Reshaping a minibinder for a SPOUT methyltransferase

The starting design is a 71-residue helical minibinder that rests mainly by its third and fourth helices against a SPOUT methyltransferase from Filifactor alocis.

Target: MNITIVEPKQKRNSFYQKAIEEYEKRLTRYVKLKKVHQLDKKWQNKEGCIVLKIETGTDTVSSEELAEKIAEYTVSGNSHLVFCLEEVAQKEAQEMVPLSFCSLPISKEMKSVLLREQLYRAYRILNHEPYHK

Starting design: DKKLKKIAKFVKKLLKSKKTEKEQIKALIRFFKKEKADDRQKEIAFFLYLFLRDEFSSKKVEKYLKKIEKV

Computed backbone of the complex, before any changes:
């Protein structure tokens, strides 16, 4: 599985940055991870590529539900998941799969860490490996 | 930032205490009030608390951030 994270180009607090580096290191056991600062519009029309928009919303996805979604995408022949944290035009966002991990407004830095943690937890579940209860 | 360093030192000290999780959260909230911590400083402190306990998750983040909304 190839995972691309689209996130803003900005300096992060060192506490968040250390956590991001730790979760990314753990993730490399399961996925080929790529980070970019701009969404490539061709990804939305590319076969085998799913683009997800990370949003704040009340319909939050559990780690088990995220693992199930990733498994379904894989079985359906998708090899590339794009997680977009960057702001995009409404038309582009409407064509993406909405995804929320938290119903409260959190910083972009916290969203970046949380996305990586949730992806790592989802892959632990998919591989039947423990990662806190 | 000097205040962030003070907060981080307090979080680390709190984690070494024999207090329960509930007691630690109460102490952290009281510390925020005394230090007049802003929302970003509170967020980073709760992040550190959860991360250093190896308990950082979306569920725990939402649980504890709701508590600071009342502060």
């Amino acid at each position: 599985m190839n995972i691309t994270i689209v996130e803003p180009k900005q300096k992060r607090n060192s506490f968040y940055q250390k956590a991001i580096e730790e979760y990314e290191k753990r993730l490399t056991r399961y996925v080929k991870l790529k980070k970019v600062h701009q969404l490539d519009k061709k990804w939305q029309n590319k076969e085998g590529c799913i683009v997800l928009k990370i949003e704040t919303g009340t319909d939050t996805v559990s780690s088990e539900e995220l693992a199930e979604k990733i498994a379904e995408y894989t079985v359906s022949g998708n090899s590339h998941l794009v997680f977009c944290l960057e702001e995009v035009a409404q038309k582009e966002a409407q064509e993406m799969v909405p995804l929320s991990f938290c119903s409260l407004p959190i910083s972009k830095e916290m969203k970046s860490v949380l996305l990586r943690e949730q992806l790592y937890r989802a892959y632990r579940i998919l591989n039947h490996e423990p990662y806190h209860k | 930032d000097k205040k962030l360093k003070k907060i981080a030192k307090f979080v680390k000290k709190l984690l070494k205490s024999k207090k329960t999780e509930k007691e630690q959260i109460k102490a952290l909230i009281r510390f925020f009030k005394k230090e007049k911590a802003d929302d970003r400083q509170k967020e980073i402190a709760f992040f550190l608390y959860l991360f250093l306990r190896d308990e950082f998750s979306s569920k725990k983040v939402e649980k504890y951030l709701k508590k600071i909304e009342k502060v």

On binder helix 3, F47 and F51 cover the target's stretch from F15 to Y23, while R40 and E43 make polar contacts. The binder's loop residue F56 lies against target Y23, M110, V113, L114 and E117, and helix 4 meets target residues 101 to 104. All structures and effects here come from computation, and none from experiment.

Each step mutates the baseline, the best design so far. Mutations are always in the binder.

Step 1. Do F47L, K66D and E69I make this a better binder? Prediction: no, a worse one. L47 keeps target F15, Y16 and M110 but misses A19 and V113, D66 lets go of target L104, and the pose shifts. Leucine may fill this hydrophobic patch less well than a ring.

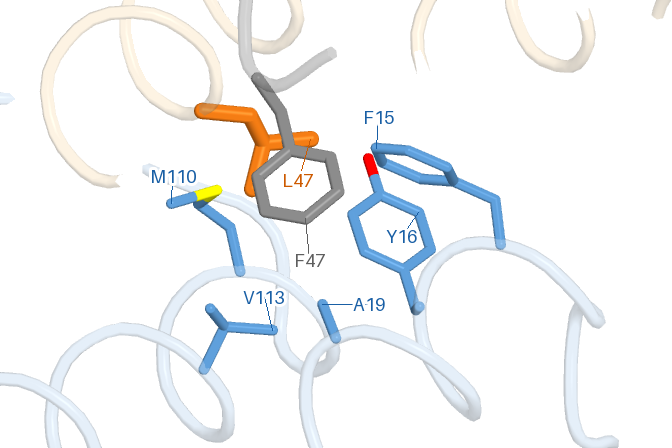
F47L beside target F15, Y16, A19, M110 and V113, with the old side chain gray, the new one orange and target residues blue. Here and below, any dashes link polar atoms that lie close in one sampled model; the description keeps to bonds found in a majority of the models.

Step 2. Is binding enhanced by A8I, E43F, I44N and E69S? Prediction: no, greatly diminished, with no reliable placement on the target. Phenylalanine cannot make E43's hydrogen bonds to target Y16 and S107, and asparagine puts a polar group where I44 meets target F15 and Y16. Either could be costly.

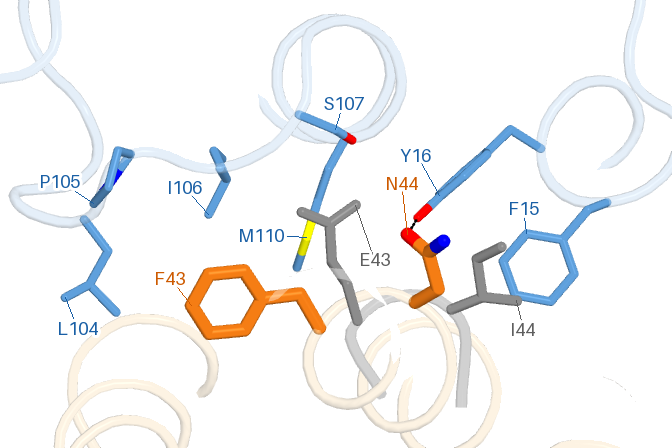
E43F and I44N near target F15, Y16, S107 and M110.

Step 3. Do S57A, E62D, K66R and E69D increase binding, decrease it or leave it unchanged? Prediction: decreased. The shorter D62 still hydrogen-bonds to target S103 but no longer packs against S103 or L104. R66 trades target L104 for a bond to S103, and binder F47 loses target V113. Thinner packing may explain the decline.

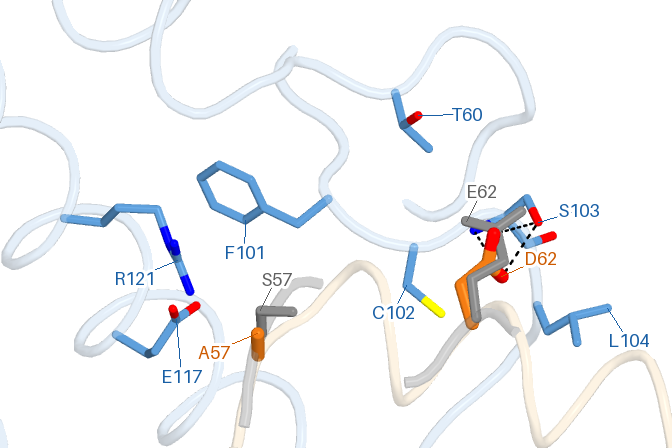
E62D and S57A with target C102, S103, L104, E117 and R121.

Step 4. Do S57N, S58N and E69N make a better binder? Prediction: yes, they do. Like serine, N58 sits against target F101 and L114 and hydrogen-bonds to Q118. N57 additionally grazes target Q118 and K133, N69 still only brushes target L104, and binder F47 loses target M110. These small shifts do not clearly explain the gain. All three mutations enter the baseline.

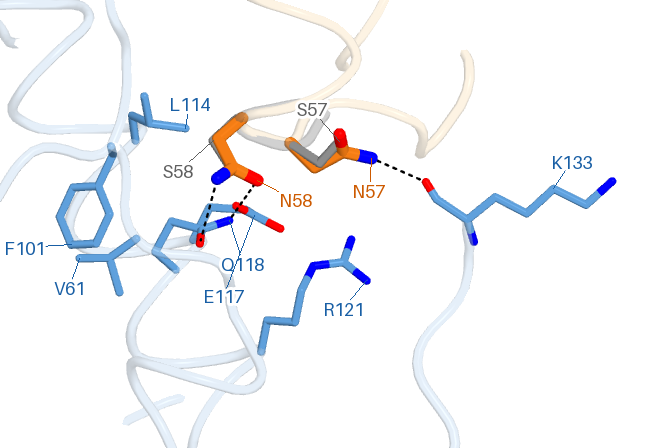
S58N and S57N among target F101, L114, Q118 and K133.

Step 5. Is binding enhanced by E43N, I44Y, F47M and E55Q? Prediction: no, sharply diminished, and the docking becomes uncertain. Three neighbors on helix 3 change together. N43 may be too short to bond with target Y16 and S107, while tyrosine and methionine reshape the surface covering target F15.

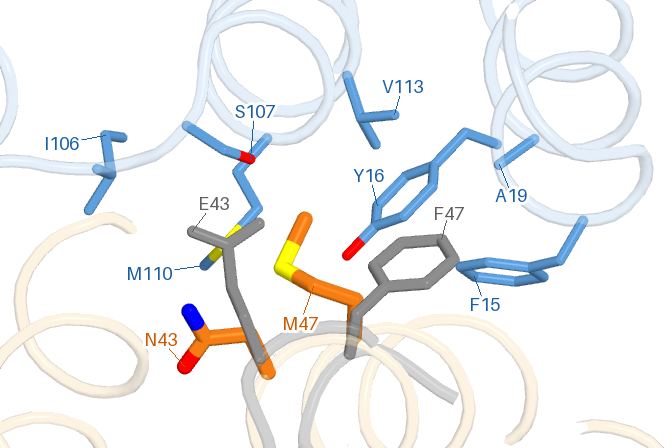
F47M and E43N near target F15, Y16, S107 and M110.

Step 6. Which way, if any, do D54E, L65P and K66E move binding? Prediction: far down, with no dependable pose. The original residues only skim the target, so lost contacts explain little. Proline lacks a backbone NH and may disrupt binder helix 4.

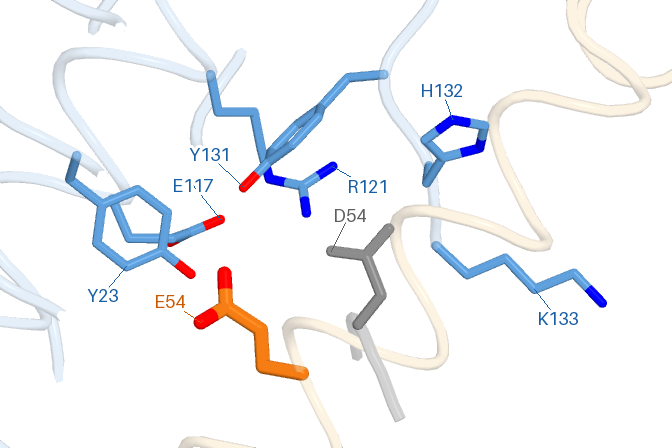
D54E near target H132 and K133, with the variant overlaid on the baseline pose.

Step 7. Do L4M, E55Y and E62Q improve the binder? Prediction: no, it is much worse, with no clear way to sit. E55 lies against target K133, and E62 hydrogen-bonds to target S103, including its backbone. Both lose their charge, and glutamine may accept those bonds less well.

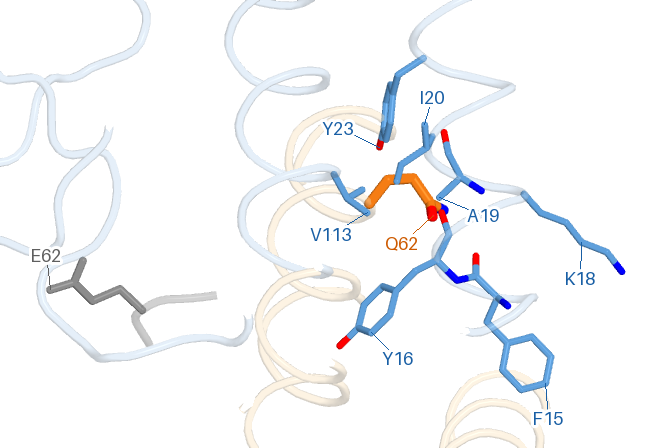
E62Q in the variant overlaid on the baseline pose, with target F15, Y16, A19 and Y23 drawn.

Step 8. Is binding enhanced by E43F, F47M, F56V and N58L? Prediction: no, heavily diminished, and no convincing complex forms. Two aromatic rings leave the target's hydrophobic face, and the side-chain hydrogen bonds to target Y16, S107 and Q118 become impossible. No single mutation can be blamed.

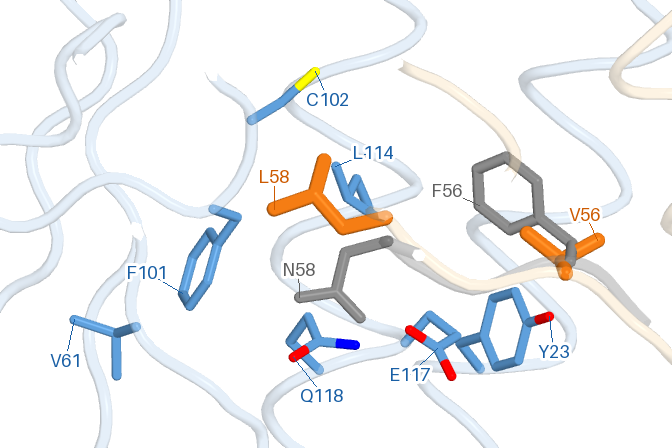
F56V and N58L near target Y23, F101, L114 and Q118, overlaid on the baseline pose.

Step 9. Is binding increased, decreased or unchanged by E43H, D54Q and N58H? Prediction: greatly decreased, with the placement in doubt. Histidine can hydrogen-bond, but its rigid ring may not match E43's geometry at target Y16 and S107, or N58's at target Q118. Polarity alone seems insufficient.

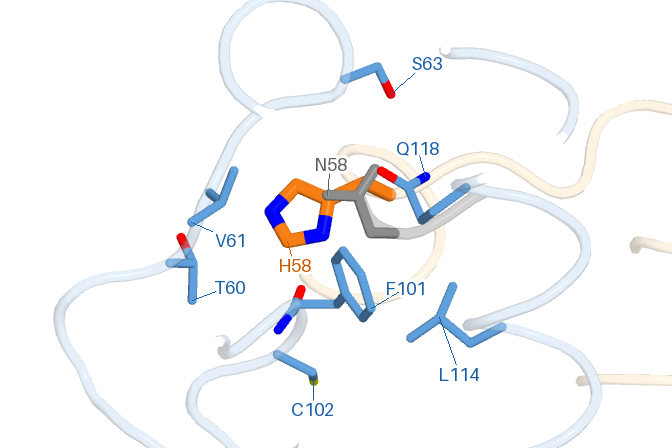
N58H beside target F101, L114 and Q118.

Step 10. Do E43N, F47L, N58F and L65I make a better binder? Prediction: no, a far worse one, lacking a trustworthy pose. Position 58, at the start of helix 4, exchanges an amide bonded to target Q118 for a bulky nonpolar ring. Shortening E43 and shrinking F47 probably also loosen helix 3's hold around target Y16.

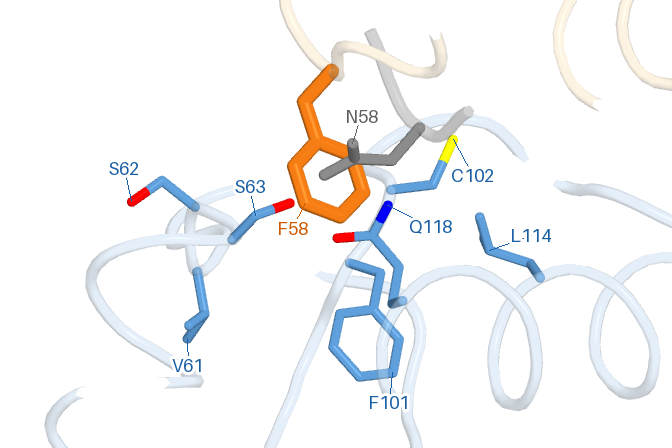
N58F beside target F101, L114 and Q118.

Step 11. Is binding enhanced by R40Y, F46A, F51Y and E55Q? Prediction: yes, enhanced. R40's salt bridge to target E109 gives way to a tyrosine that hydrogen-bonds to E109 and also lies against target Y16 and S107. Y51 keeps target A19 and Y23 and adds a hydrogen bond to E22. Position 46 stays off the interface, and Q55 releases target K133.

Elsewhere, helix 4 gains packing on target C102, L104 and M110, while some is lost at target F15, V113 and L114. The tyrosines plausibly help by combining a ring with a hydroxyl, though neither is tested alone. All four mutations join the baseline.

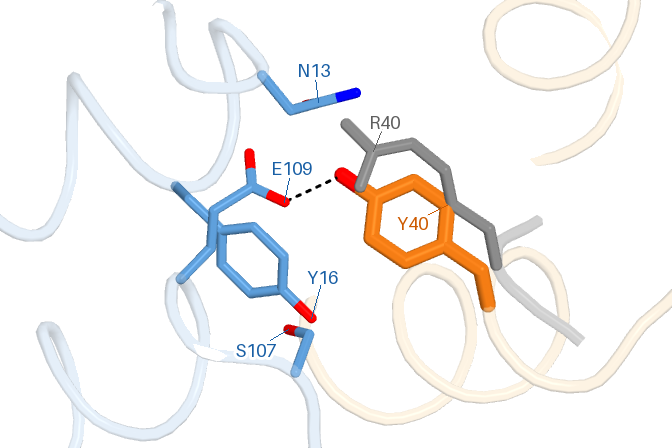
R40Y with target N13, Y16, S107 and E109.

Step 12. Do F56L, K60I and E62P raise binding, lower it or leave it alone? Prediction: they lower it steeply, leaving the pose unresolved. Leucine offers less surface than F56 to the target's patch around M110 and L114. Proline removes E62's bonds to target S103 and may distort helix 4.

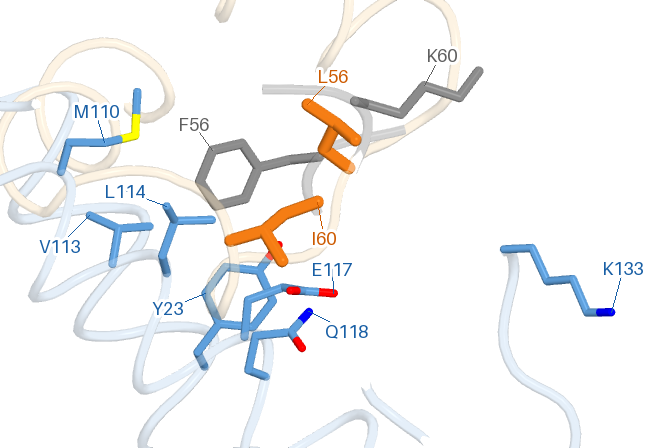
F56L and K60I near target Y23, M110, L114 and K133, overlaid on the baseline pose.

Step 13. Do F47M, L48I, F56Y and N57S make a better binder? Prediction: no, a much worse one that finds no reliable seat. Positions 47 and 48 both change shape over target F15. Y56 keeps its ring, but the added hydroxyl may suit the largely nonpolar site by target M110 and L114 poorly.

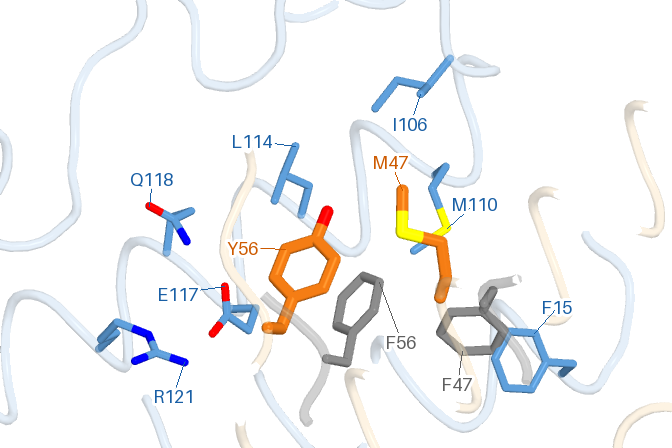
F56Y and F47M with target F15, M110, L114 and E117.

Step 14. Is binding enhanced by A8N, K60G and L65K? Prediction: no, strongly diminished, with no settled docking. A8 touches target F15 and L65 touches target L104, so polar groups replace two nonpolar contacts. Glycine may also weaken helix 4.

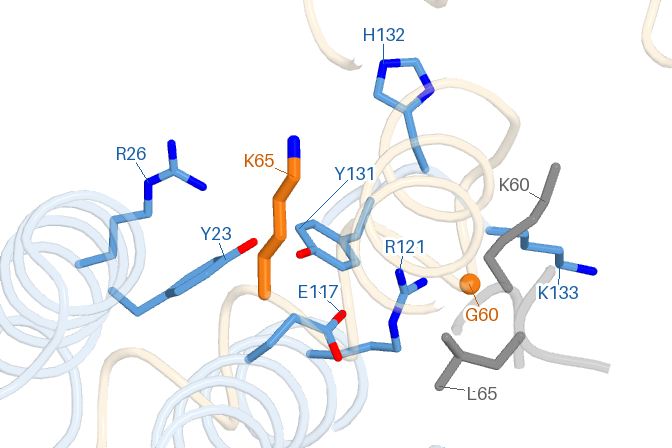
L65K and K60G overlaid on the baseline pose, with target Y23, E117, H132 and K133 drawn.

Step 15. Is binding increased, decreased or unchanged by L4A, Y40L, Y51W and N58D? Prediction: markedly decreased, and the arrangement is uncertain. The hydroxyls bonded to target E109 and E22 both disappear. In this baseline N58 bonds to target Q118 and the backbone of target V61 and F101, and aspartate, lacking a side-chain donor, may not sustain that network.

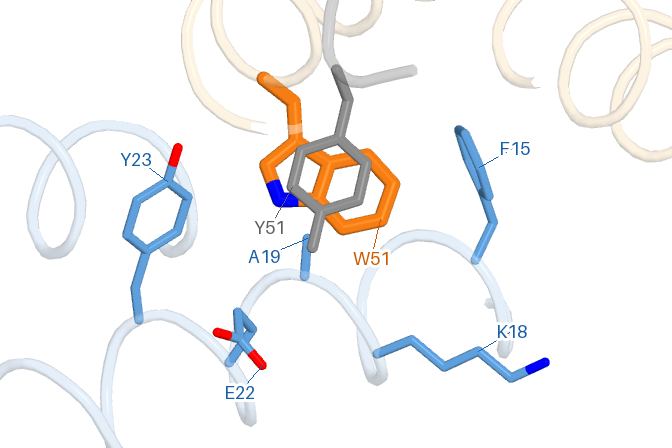
Y51W beside target A19, E22 and Y23.

Step 16. Do D1S, K5E and F47L improve the binder? Prediction: no, it is worse. Positions 1 and 5 make no lasting target contact, and L47 retains target F15, Y16 and A19. Binder I44 regains target F15, while Y51 loses target A19. The contacts explain little, though leucine's smaller surface is again a suspect.

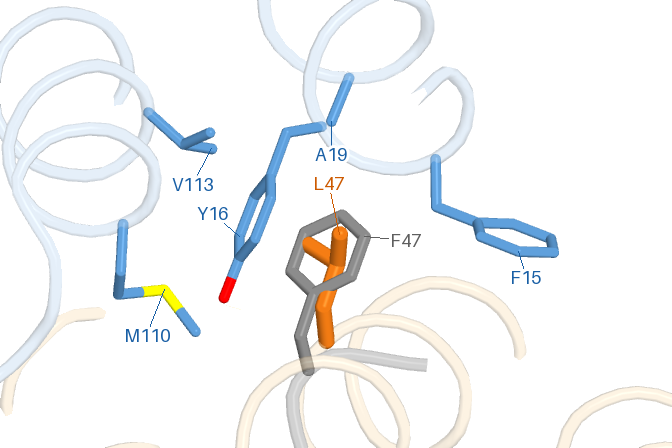
F47L against target F15, Y16 and A19.

Step 17. Is binding enhanced by L48F, Y51R, N57S and K66R? Prediction: no, diminished. R51 forms a salt bridge with target E22 but swaps packing on target Y23 for a hydrogen bond. F48 keeps target F15, S57 grazes less of the target, and R66 adds a bond to target S103. The new polar links may not repay the lost ring packing.

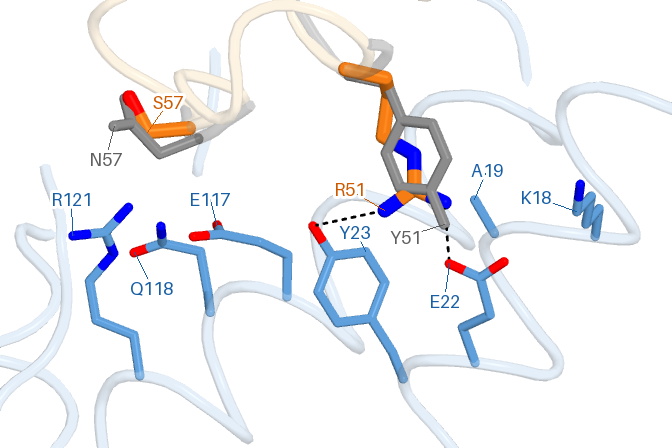
Y51R and N57S with target A19, E22, Y23 and E117.

Step 18. Which way, if any, do L48M, D54L, F56H and L65K move binding? Prediction: far down, with no credible pose. Histidine brings a smaller, polar ring to F56's site by target M110, V113 and L114, and lysine puts charge where L65 meets target L104. Both probably weaken hydrophobic packing.

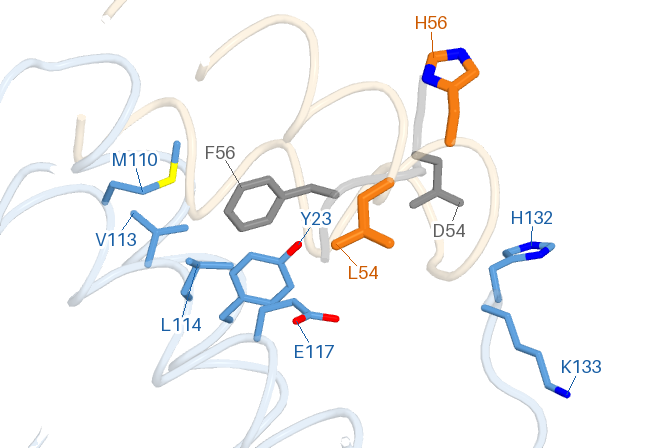
F56H and D54L near target M110, V113, L114 and H132, overlaid on the baseline pose.

Step 19. Do L4P, F47Y and E62K make a better binder? Prediction: no, a far worse one, whose position cannot be pinned down. K62 reverses the charge facing target S103 and cannot accept its hydrogen bonds. Y47 adds a hydroxyl near target F15 and A19, and proline may disturb helix 1.

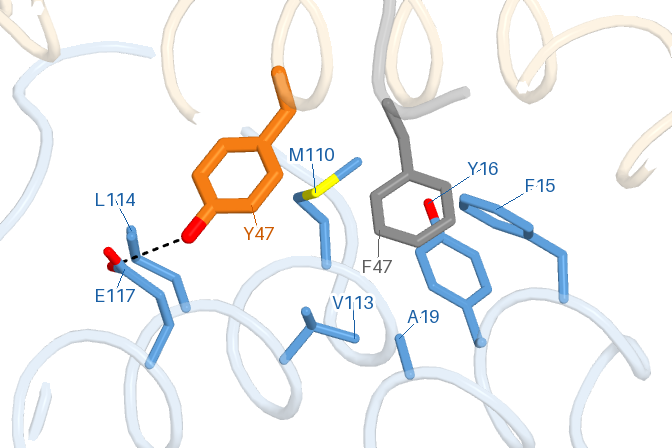
F47Y among target F15, Y16, A19 and M110.

The best design is that of step 11, carrying R40Y, F46A, F51Y, E55Q, S57N, S58N and E69N. It has a confidently modelled interface and is predicted to bind better than the start.

Final design: DKKLKKIAKFVKKLLKSKKTEKEQIKALIRFFKKEKADDYQKEIAAFLYLYLRDQFNNKKVEKYLKKINKV

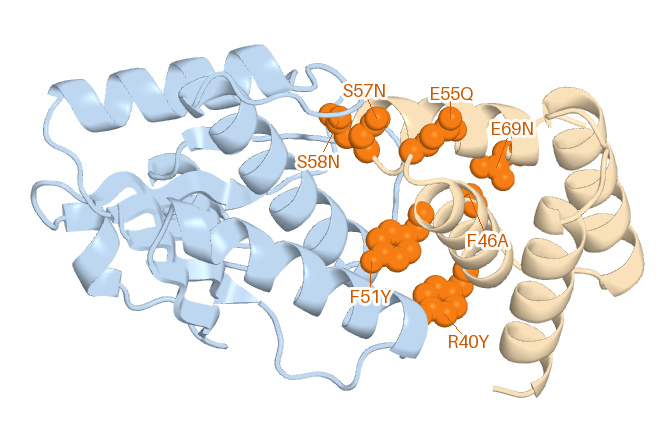
The final complex, with the target pale blue, the binder pale orange and side chains that differ from the start as orange spheres.

What, then, does this target want? Because the mutations come in groups, each lesson is an inference. The predictions favor phenylalanine at binder positions 47 and 56, covering the hydrophobic face formed by target F15, Y16, A19, Y23, M110, V113 and L114. Nonpolar binder residues A8, I44, L48, V61 and L65 extend the packing.

Around that core, they favor precise hydrogen bonding: glutamate at 43 for target Y16 and S107, glutamate at 62 for target S103, and asparagine at 58 for target Q118 and the nearby backbone. Tyrosines at 40 and 51 supply both packing and bonds to target E109 and E22.

They disfavor smaller or more polar replacements for the two phenylalanines, the loss of either glutamate, bulky or acidic residues at 58, lysine at 65, and proline within the helices.